# Mutating a nanobody against a Streptomyces SLOG family protein

The target was a SLOG family protein from Streptomyces.

Target sequence: MRVIATGSRKWANALAVYDALWDVYQKQHAFHLVHGACATGADALAAQWFRVAGQYLGCTVETFPANWAGRGKAAGPERNRRMVNAGADLVLPFPLPEGTGTQMTMQYAKEMGIKVRVIEP

Starting nanobody, numbered sequentially like the target: QVQLVESGGGLVQAGGSLRLSCAASGISISSYSMAWYRQDPGKQRALVARILPDGILNYDDSVKGRFTISRDNAKNTVHLQMNSLKPEDTAVYYCNAIHFRRVELYWGQGTQVTVSS

In silico complex, binder last:
């Protein structure tokens, strides 16, 4: 099972990220975590969950870093599109009201027919 | 301070049994994934058995039908009943605790199991 975690770089509620990933494990057991490898926010919290817990539960991880140097402001949206295009069984978005990147990724995942479970701050 | 203390290891002849115990302090194991891992020299620790907070069990294929993991939340202990032991079961066995909501990971010091032929 492939699960995309995607969210704001300013997402601060660590418990919400950990609870969402734990809920997936309780229902599906080991899964393949996919995230954007941002140094902050939802990606960083998902990465921490994997390092401390997920890998010991048989989970695996794949990352899609953005090409900021080559694409500037388009790097995040381009990376997110690549991530969704690689396929997923579930997308867990962690949006904040002032951001648009996570909202665009959610909408694209829905258009691709992927299940989306939005996590509120 | 969180501690996991293993006991019950030792020397046993092939075909015998051992019961490993892991006593936890500083945490309540009821909300933790509890597991036993083994380590062979020069190798990474490998999962032997796991019990989740909801009671779901995972076993390595090599021990299915021979080993049983169990948990006593009231005594704050986890056990590994090891039956029909083989020389290949010889290893250091570690107790492991993971809390997914708090993202906590603990290891015991290990207990040696030696199965003679």
């Amino acid at each position: 099972m492939r699960v995309i975690a995607t969210g704001s770089r300013k997402w601060a509620n660590a418990l919400a990220v950990y609870d969402a990933l734990w809920d997936v494990y309780q229902k599906q057991h080991a899964f393949h975590l996919v995230h954007g490898a941002c140094a902050t926010g939802a990606d960083a919290l998902a990465a921490q969950w994997f390092r401390v817990a997920g890998q010991y539960l048989g989970c695996t991880v794949e990352t899609f870093p953005a090409n900021w140097a080559g694409r500037g402001k388009a790097a995040g949206p381009e990376r997110n599109r690549r991530m969704v295009n690689a396929g997923a069984d579930l997308v867990l978005p962690f949006p904040l009201p002032e951001g648009t990147g996570t909202q665009m990724t959610m909408q694209y995942a829905k258009e691709m027919g992927i299940k989306v479970r939005v996590i509120e701050p | 301070q969180v501690q996991l203390v293993e006991s019950g290891g030792g020397l046993v002849q092939a075909g015998g049994s051992l019961r490993l115990s892991c006593a936890a302090s500083g945490i309540s194991i009821s909300s933790y994934s509890m597991a036993w891992y083994r380590q062979d020299p020069g190798k990474q620790r490998a999962l032997v058995a796991r019990i989740l907070p909801d009671g779901i069990l995972n076993y390595d294929d090599s021990v299915k039908g021979r080993f049983t993991i169990s948990r006593d939340n009231a005594k704050n202990t986890v056990h590994l009943q090891m039956n029909s032991l083989k020389p290949e079961d010889t290893a250091v066995y570690y107790c492991n605790a993971i809390h997914f909501r708090r993202v906590e990971l603990y290891w015991g010091q290990g207990t040696q199991v030696t199965v003679s032929s």

All structures and binding outcomes here were computed, not measured.

1. With Arg50→Lys + Val103→Ile + Leu105→Asp, the modelled complex seemed more loosely bound, and the starting nanobody remained the working design. Binder Arg50 had hydrogen-bonded to the backbone of target Tyr56, while binder Leu105 rested against that residue. Binder Val103 had met target Tyr18, Trp49 and Val52. The mutant could not be placed reliably, but a charged aspartate may have suited this nonpolar surface poorly.

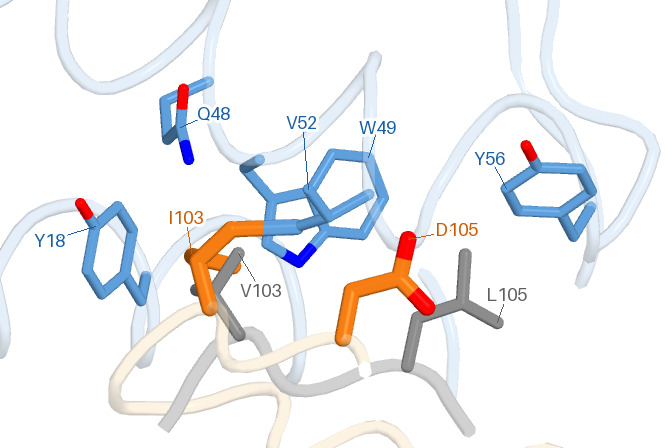
Val103→Ile and Leu105→Asp near target Tyr18, Trp49, Val52 and Tyr56, with old side chains gray, new ones orange and target residues blue. These views use one predicted model apiece and draw its polar contacts as dashes; some don't hold up in repeat predictions, and the text doesn't count them.

2. After Phe100→Ile + Arg101→Tyr + Glu104→Phe, the binder was predicted to bind more loosely, and the mutant was dropped. In the binder's CDR3 loop, Phe100 had lain against target Trp22, Arg101 had formed a salt bridge with target Asp19, and Glu104 had only grazed target Val52. No dependable pose emerged, though losing the charge pair was a plausible cost.

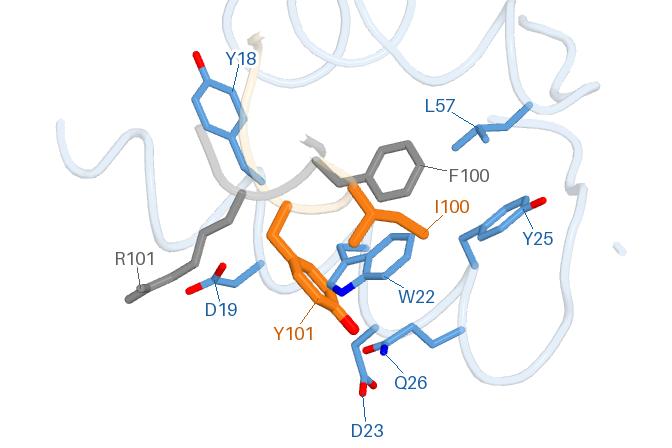
Arg101→Tyr and Phe100→Ile, laid onto the earlier pose near target Asp19 and Trp22.

3. If Leu52→Trp + Val103→Leu was introduced, the binder was expected to bind better, so this mutant became the working design. In CDR2, Leu52 had merely brushed target Tyr25, whereas the larger tryptophan lay against target Trp22 and Leu57. Binder Leu103 kept valine's partners and added target Gln48. Fuller nonpolar contact probably helped, though neither mutation was tested alone.

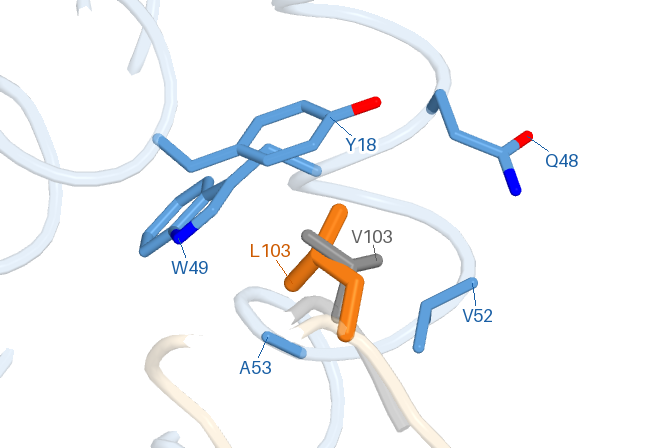
Val103→Leu among target Tyr18, Gln48, Trp49 and Val52.

4. The model output for Arg50→His + Asn58→Tyr + Leu105→Trp was greatly impaired binding, and the working design stood. Binder Arg50 and Leu105 had both engaged target Tyr56, while binder Asn58 had no stable partner. Without a trustworthy pose, the contacts could not explain the loss.

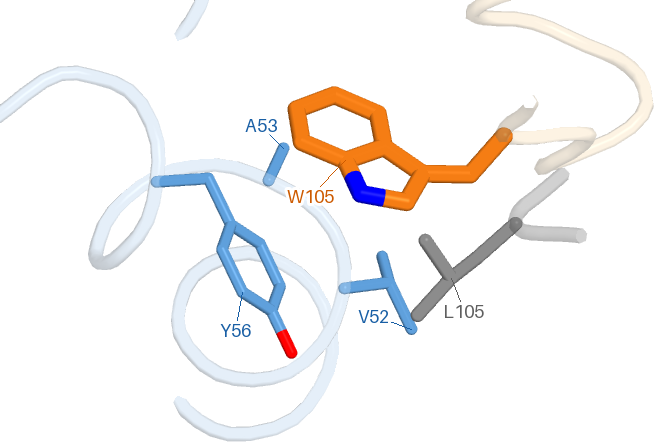
Leu105→Trp beside target Val52, Ala53 and Tyr56.

5. In predicted binding, Phe100→Ile + Leu103→Tyr + Glu104→Trp made the binder far inferior to the working design, which was kept. Binder Phe100 had covered target Trp22, Ala53 and Leu57, and binder Leu103 had nestled by target Tyr18 and Trp49. Tyrosine may have been too bulky there, but the mutant's placement was uncertain.

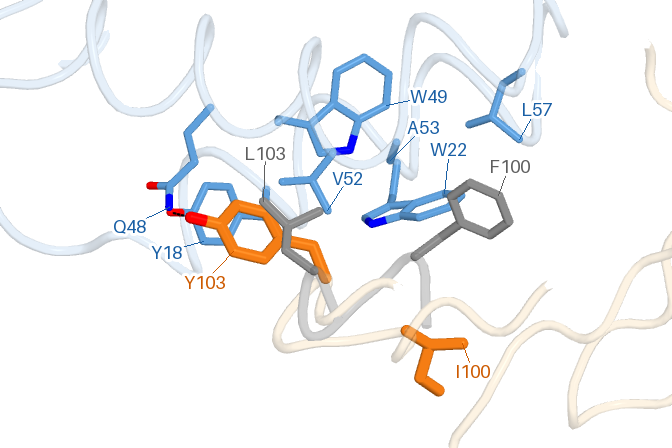
Leu103→Tyr and Phe100→Ile near target Tyr18, Trp22 and Trp49.

6. With Arg50→His + Phe100→Leu + Leu105→Trp, the computed complex seemed more loosely bound, and the mutant was set aside. The binder shifted, its Leu100 making a backbone hydrogen bond with target Trp22. Its Trp105 bonded to the backbone of target Val52 and spread over target Ala53, Tyr56 and Leu57. However, target Tyr56 lost the arginine's hydrogen bond and its contact with binder Tyr37 and Ile98, perhaps outweighing those gains.

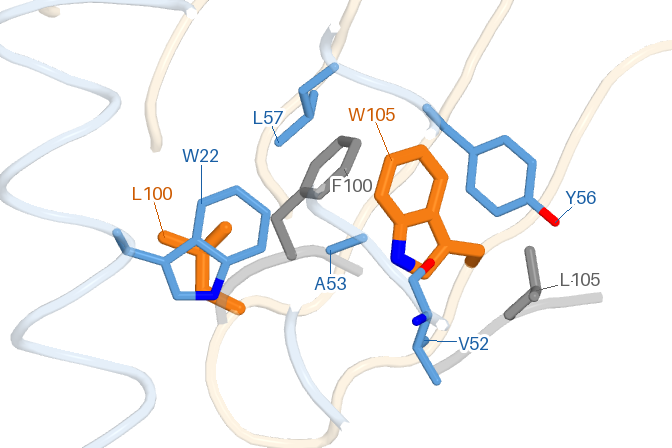
Leu105→Trp and Phe100→Leu with target Trp22, Val52 and Tyr56.

7. After Trp52→Leu + Phe100→Met, binding was predicted to loosen, so neither mutation was kept. Binder Leu52 touched target Tyr25 in place of target Trp22 and Leu57. Binder Met100 gained a backbone hydrogen bond with target Trp22 but gave up target Ala53 and Leu57. Removing both aromatic side chains probably left the target tryptophan less well covered.

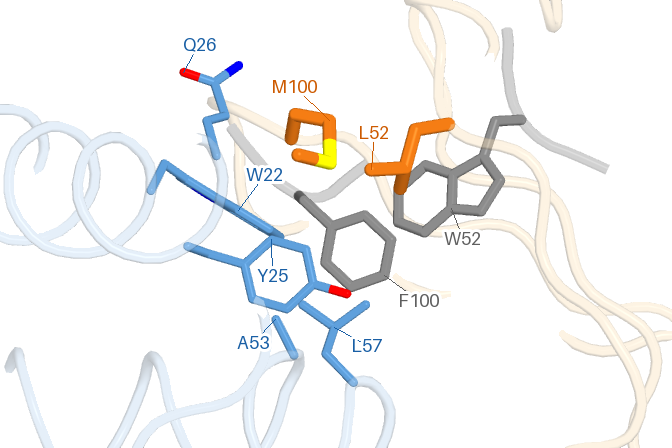
Phe100→Met and Trp52→Leu around target Trp22, Tyr25 and Leu57.

8. If Phe100→Leu + Leu103→Val + Glu104→Ile was made, the binder was expected to bind worse, and the working design was retained. Binder Leu100 made a backbone hydrogen bond with target Trp22 but no longer reached target Ala53 or Leu57. The shorter Val103 lost target Gln48, and binder Ile104 still only skimmed target Val52. Thinner packing was a likely cause.

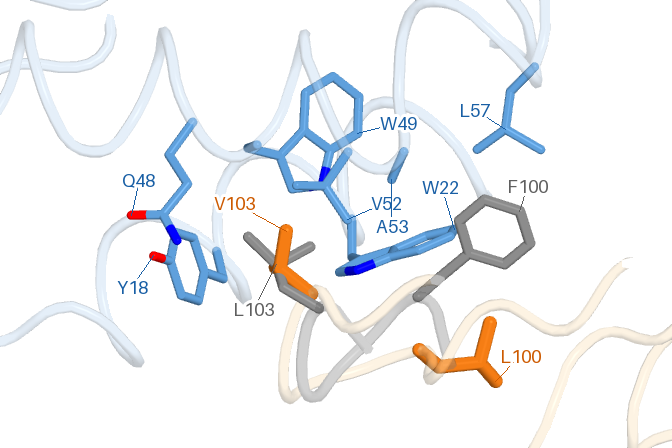
Leu103→Val and Phe100→Leu near target Trp22, Gln48 and Leu57.

9. For Arg50→Ser + Trp52→Leu + Phe100→Tyr, the model returned impaired binding, and the mutant was discarded. In a shifted pose, binder Tyr100 hydrogen-bonded to target Gln26 and made a backbone bond with target Trp22. Binder Ser50 and Leu52, however, hardly engaged the target, suggesting that the new bonds did not repay the loss of larger side chains.

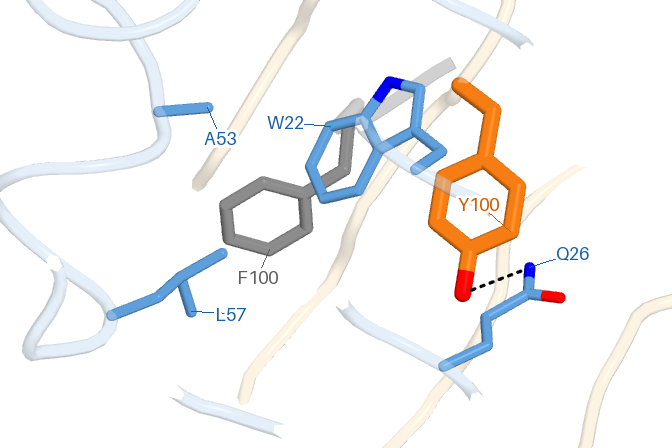
Phe100→Tyr with target Trp22 and Gln26.

10. In terms of modelled binding, Ile56→Ser + Asn58→Tyr left the binder inferior to the working design, which stayed unchanged. Neither CDR2 position touched the target consistently before or after, so the contacts offered no explanation.

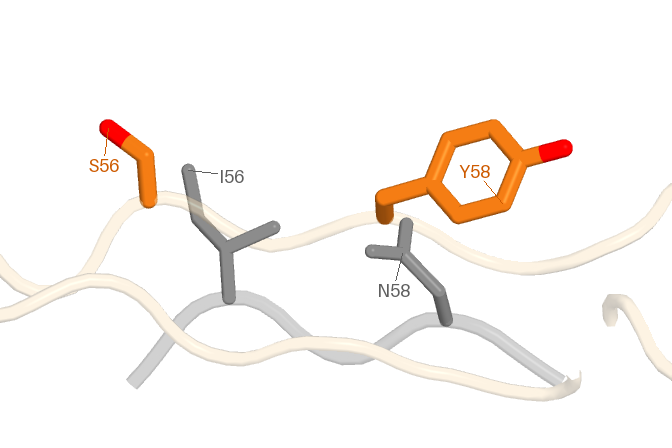
Asn58→Tyr and Ile56→Ser, with no target residue close enough to draw.

11. With Arg50→Val + Leu105→Phe, the predicted complex seemed much more loosely bound, and the mutant was rejected. Both original binder residues had contacted target Tyr56. No reliable pose was found, but valine's side chain cannot donate a hydrogen bond as arginine's can, which may have contributed.

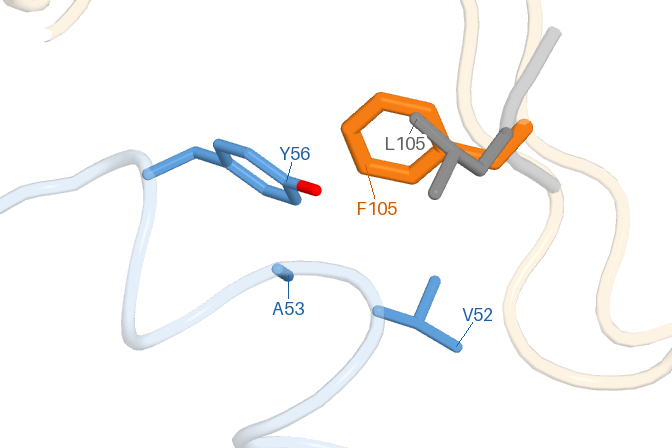
Leu105→Phe beside target Val52, Ala53 and Tyr56.

12. After Asn58→Tyr + Phe100→Leu + Leu105→Trp, the binder was predicted to bind far more tightly and became the working design. As in mutant 6, the pose shifted and binder Leu100 made a backbone hydrogen bond with target Trp22. Binder Trp105, whose indole offers both a donor and a broad face, bonded to the backbone of target Val52 and covered target Ala53, Tyr56 and Leu57. Binder Tyr58 now reached target His29, and the binder's Trp52, Asp54 and Ile56 gathered around target Gln26, although binder Arg50 lost its bond to target Tyr56. This mutant differed from mutant 6 only in having Arg50 and Tyr58, so one or both apparently made the CDR3 mutations pay off.

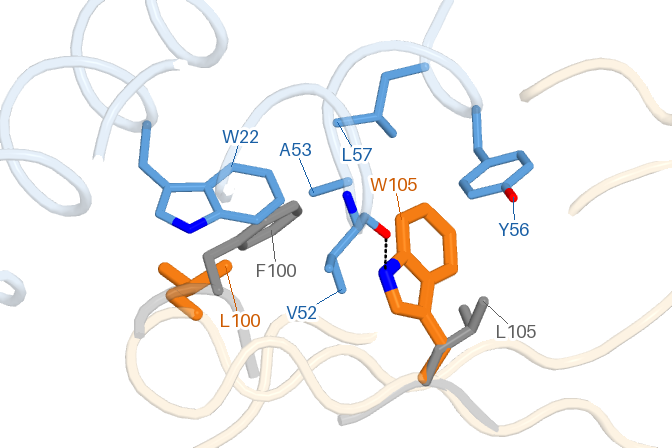
Leu105→Trp and Phe100→Leu near target Trp22, Val52 and Tyr56, with the old binder laid onto the new pose.

13. If Arg50→His + Pro53→Ser + Arg101→Lys was introduced, much worse binding was expected, so the working design held. Binder Arg50 had touched the target only lightly, and binder Pro53 had no lasting contact. Binder Arg101 had lain against target Leu15 and paired with target Asp19. Lysine keeps the charge but lacks arginine's flat, branched bonding group, a possible cause that the uncertain pose could not confirm.

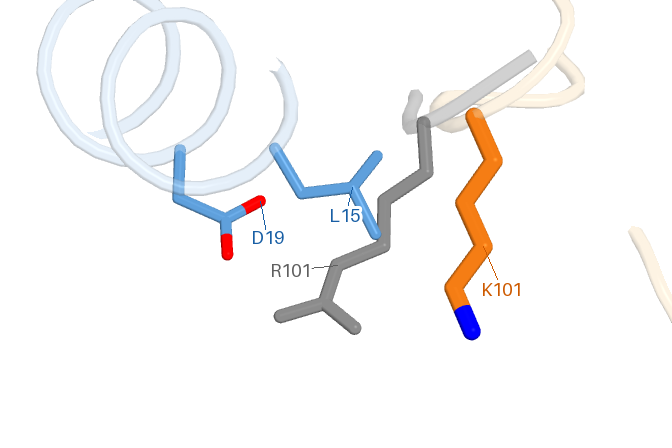
Arg101→Lys beside target Leu15 and Asp19.

14. The model output for Ser33→Leu + Pro53→Ser + Ile56→Ser was improved binding, and all three mutations entered the working design. Binder Ser56 hydrogen-bonded to target Gln26, which isoleucine had only leaned on. Leu33 in CDR1 now grazed target Trp22, binder Ser53 had no regular partner, and binder Arg50 settled against target Tyr25. Pairing a hydroxyl with glutamine's amide plausibly helped. The same serine had found no partner in mutant 10, before the pose shifted.

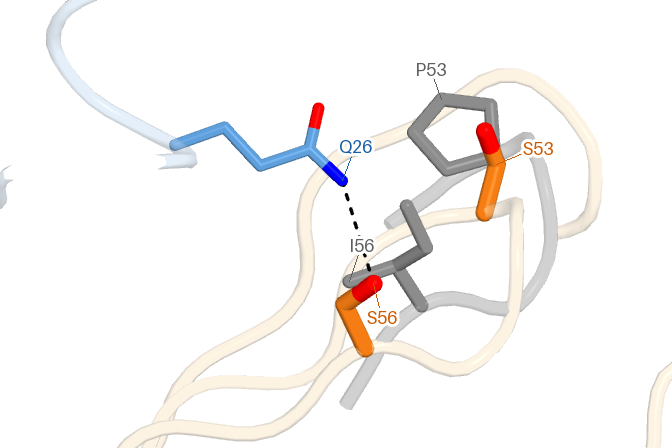
Ile56→Ser and Pro53→Ser near target Gln26.

15. In computed binding, Ser31→Thr + Trp52→Leu + Trp105→Glu made the binder far inferior to the working design, and none was adopted. Binder Ser31 had no steady partner, but binder Trp52 had spanned target Trp22, Tyr25 and Gln26, and binder Trp105 had covered the patch around target Tyr56. The mutant lacked a credible pose, though removing both indoles and bringing charge to a nonpolar patch probably hurt.

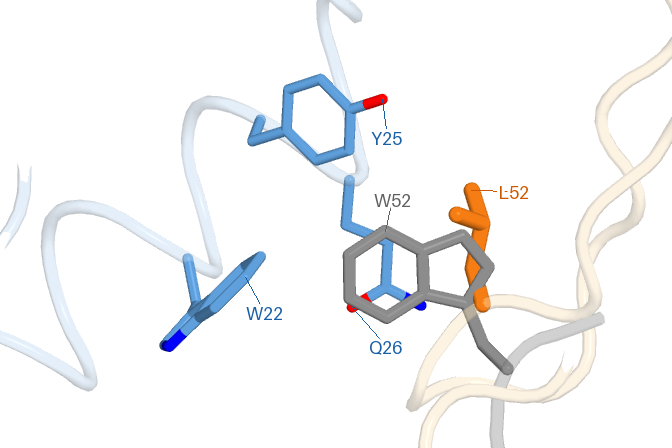
Trp52→Leu, laid onto the earlier pose by target Trp22, Tyr25 and Gln26.

16. With Trp52→Gln + Arg101→Trp + Leu103→Lys, the modelled complex seemed far more loosely bound, and the working design was kept. The mutations removed an aromatic face and the charge that paired with target Asp19. They also put lysine where leucine had sat among target Tyr18, Trp22, Trp49 and Val52. Any of these could have contributed, and no convincing pose distinguished them.

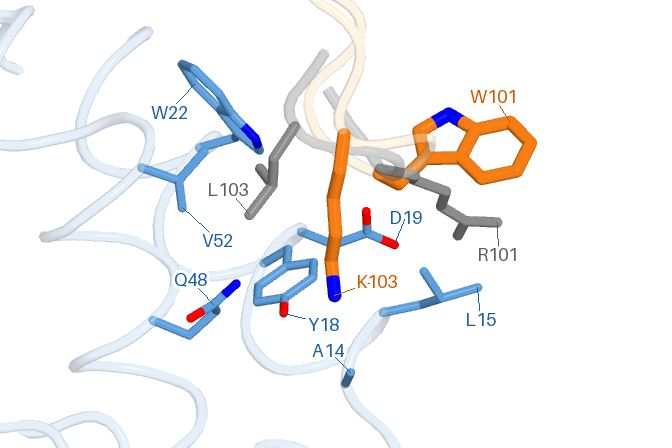
Leu103→Lys and Arg101→Trp, laid onto the earlier pose near target Tyr18, Asp19 and Trp22.

The best design was mutant 14, predicted to bind far better than the starting nanobody. It carried Ser33→Leu + Leu52→Trp + Pro53→Ser + Ile56→Ser + Asn58→Tyr + Phe100→Leu + Val103→Leu + Leu105→Trp, and its interface was modelled with confidence.

Final sequence: QVQLVESGGGLVQAGGSLRLSCAASGISISSYLMAWYRQDPGKQRALVARIWSDGSLYYDDSVKGRFTISRDNAKNTVHLQMNSLKPEDTAVYYCNAIHLRRLEWYWGQGTQVTVSS

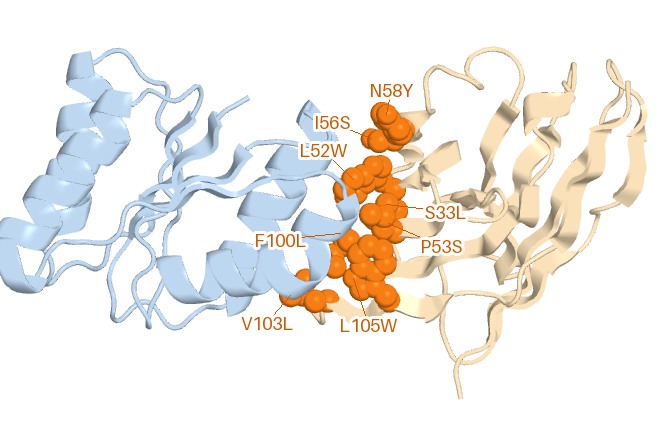
The whole final complex, with the target pale blue, the binder pale orange and side chains that differ from the start as orange spheres.

The predictions favored a binder that covered the target's nonpolar helical surface. In CDR3, this meant aliphatic Ile98 and Leu100 against target Trp22, Leu103 among target Tyr18, Trp49 and Val52, and a broad Trp105 on target Tyr56 and Leu57, bonded to the backbone of target Val52. Binder Arg101 supplied the positive charge for target Asp19. In CDR2, they favored aromatic Trp52 over target Trp22 and Tyr25, surrounded by hydrogen-bonding residues: Arg50 for target Tyr25, Asp54 and Ser56 for target Gln26, and Tyr58 for target His29.

The predictions disfavored mutants that replaced binder Arg50 or Arg101, shrank binder Trp52, or put charge at binder positions 103 or 105, although each such change came with others. Binder Tyr58, Leu100 and Trp105 were favored together, but not in the mutants that carried only part of that set.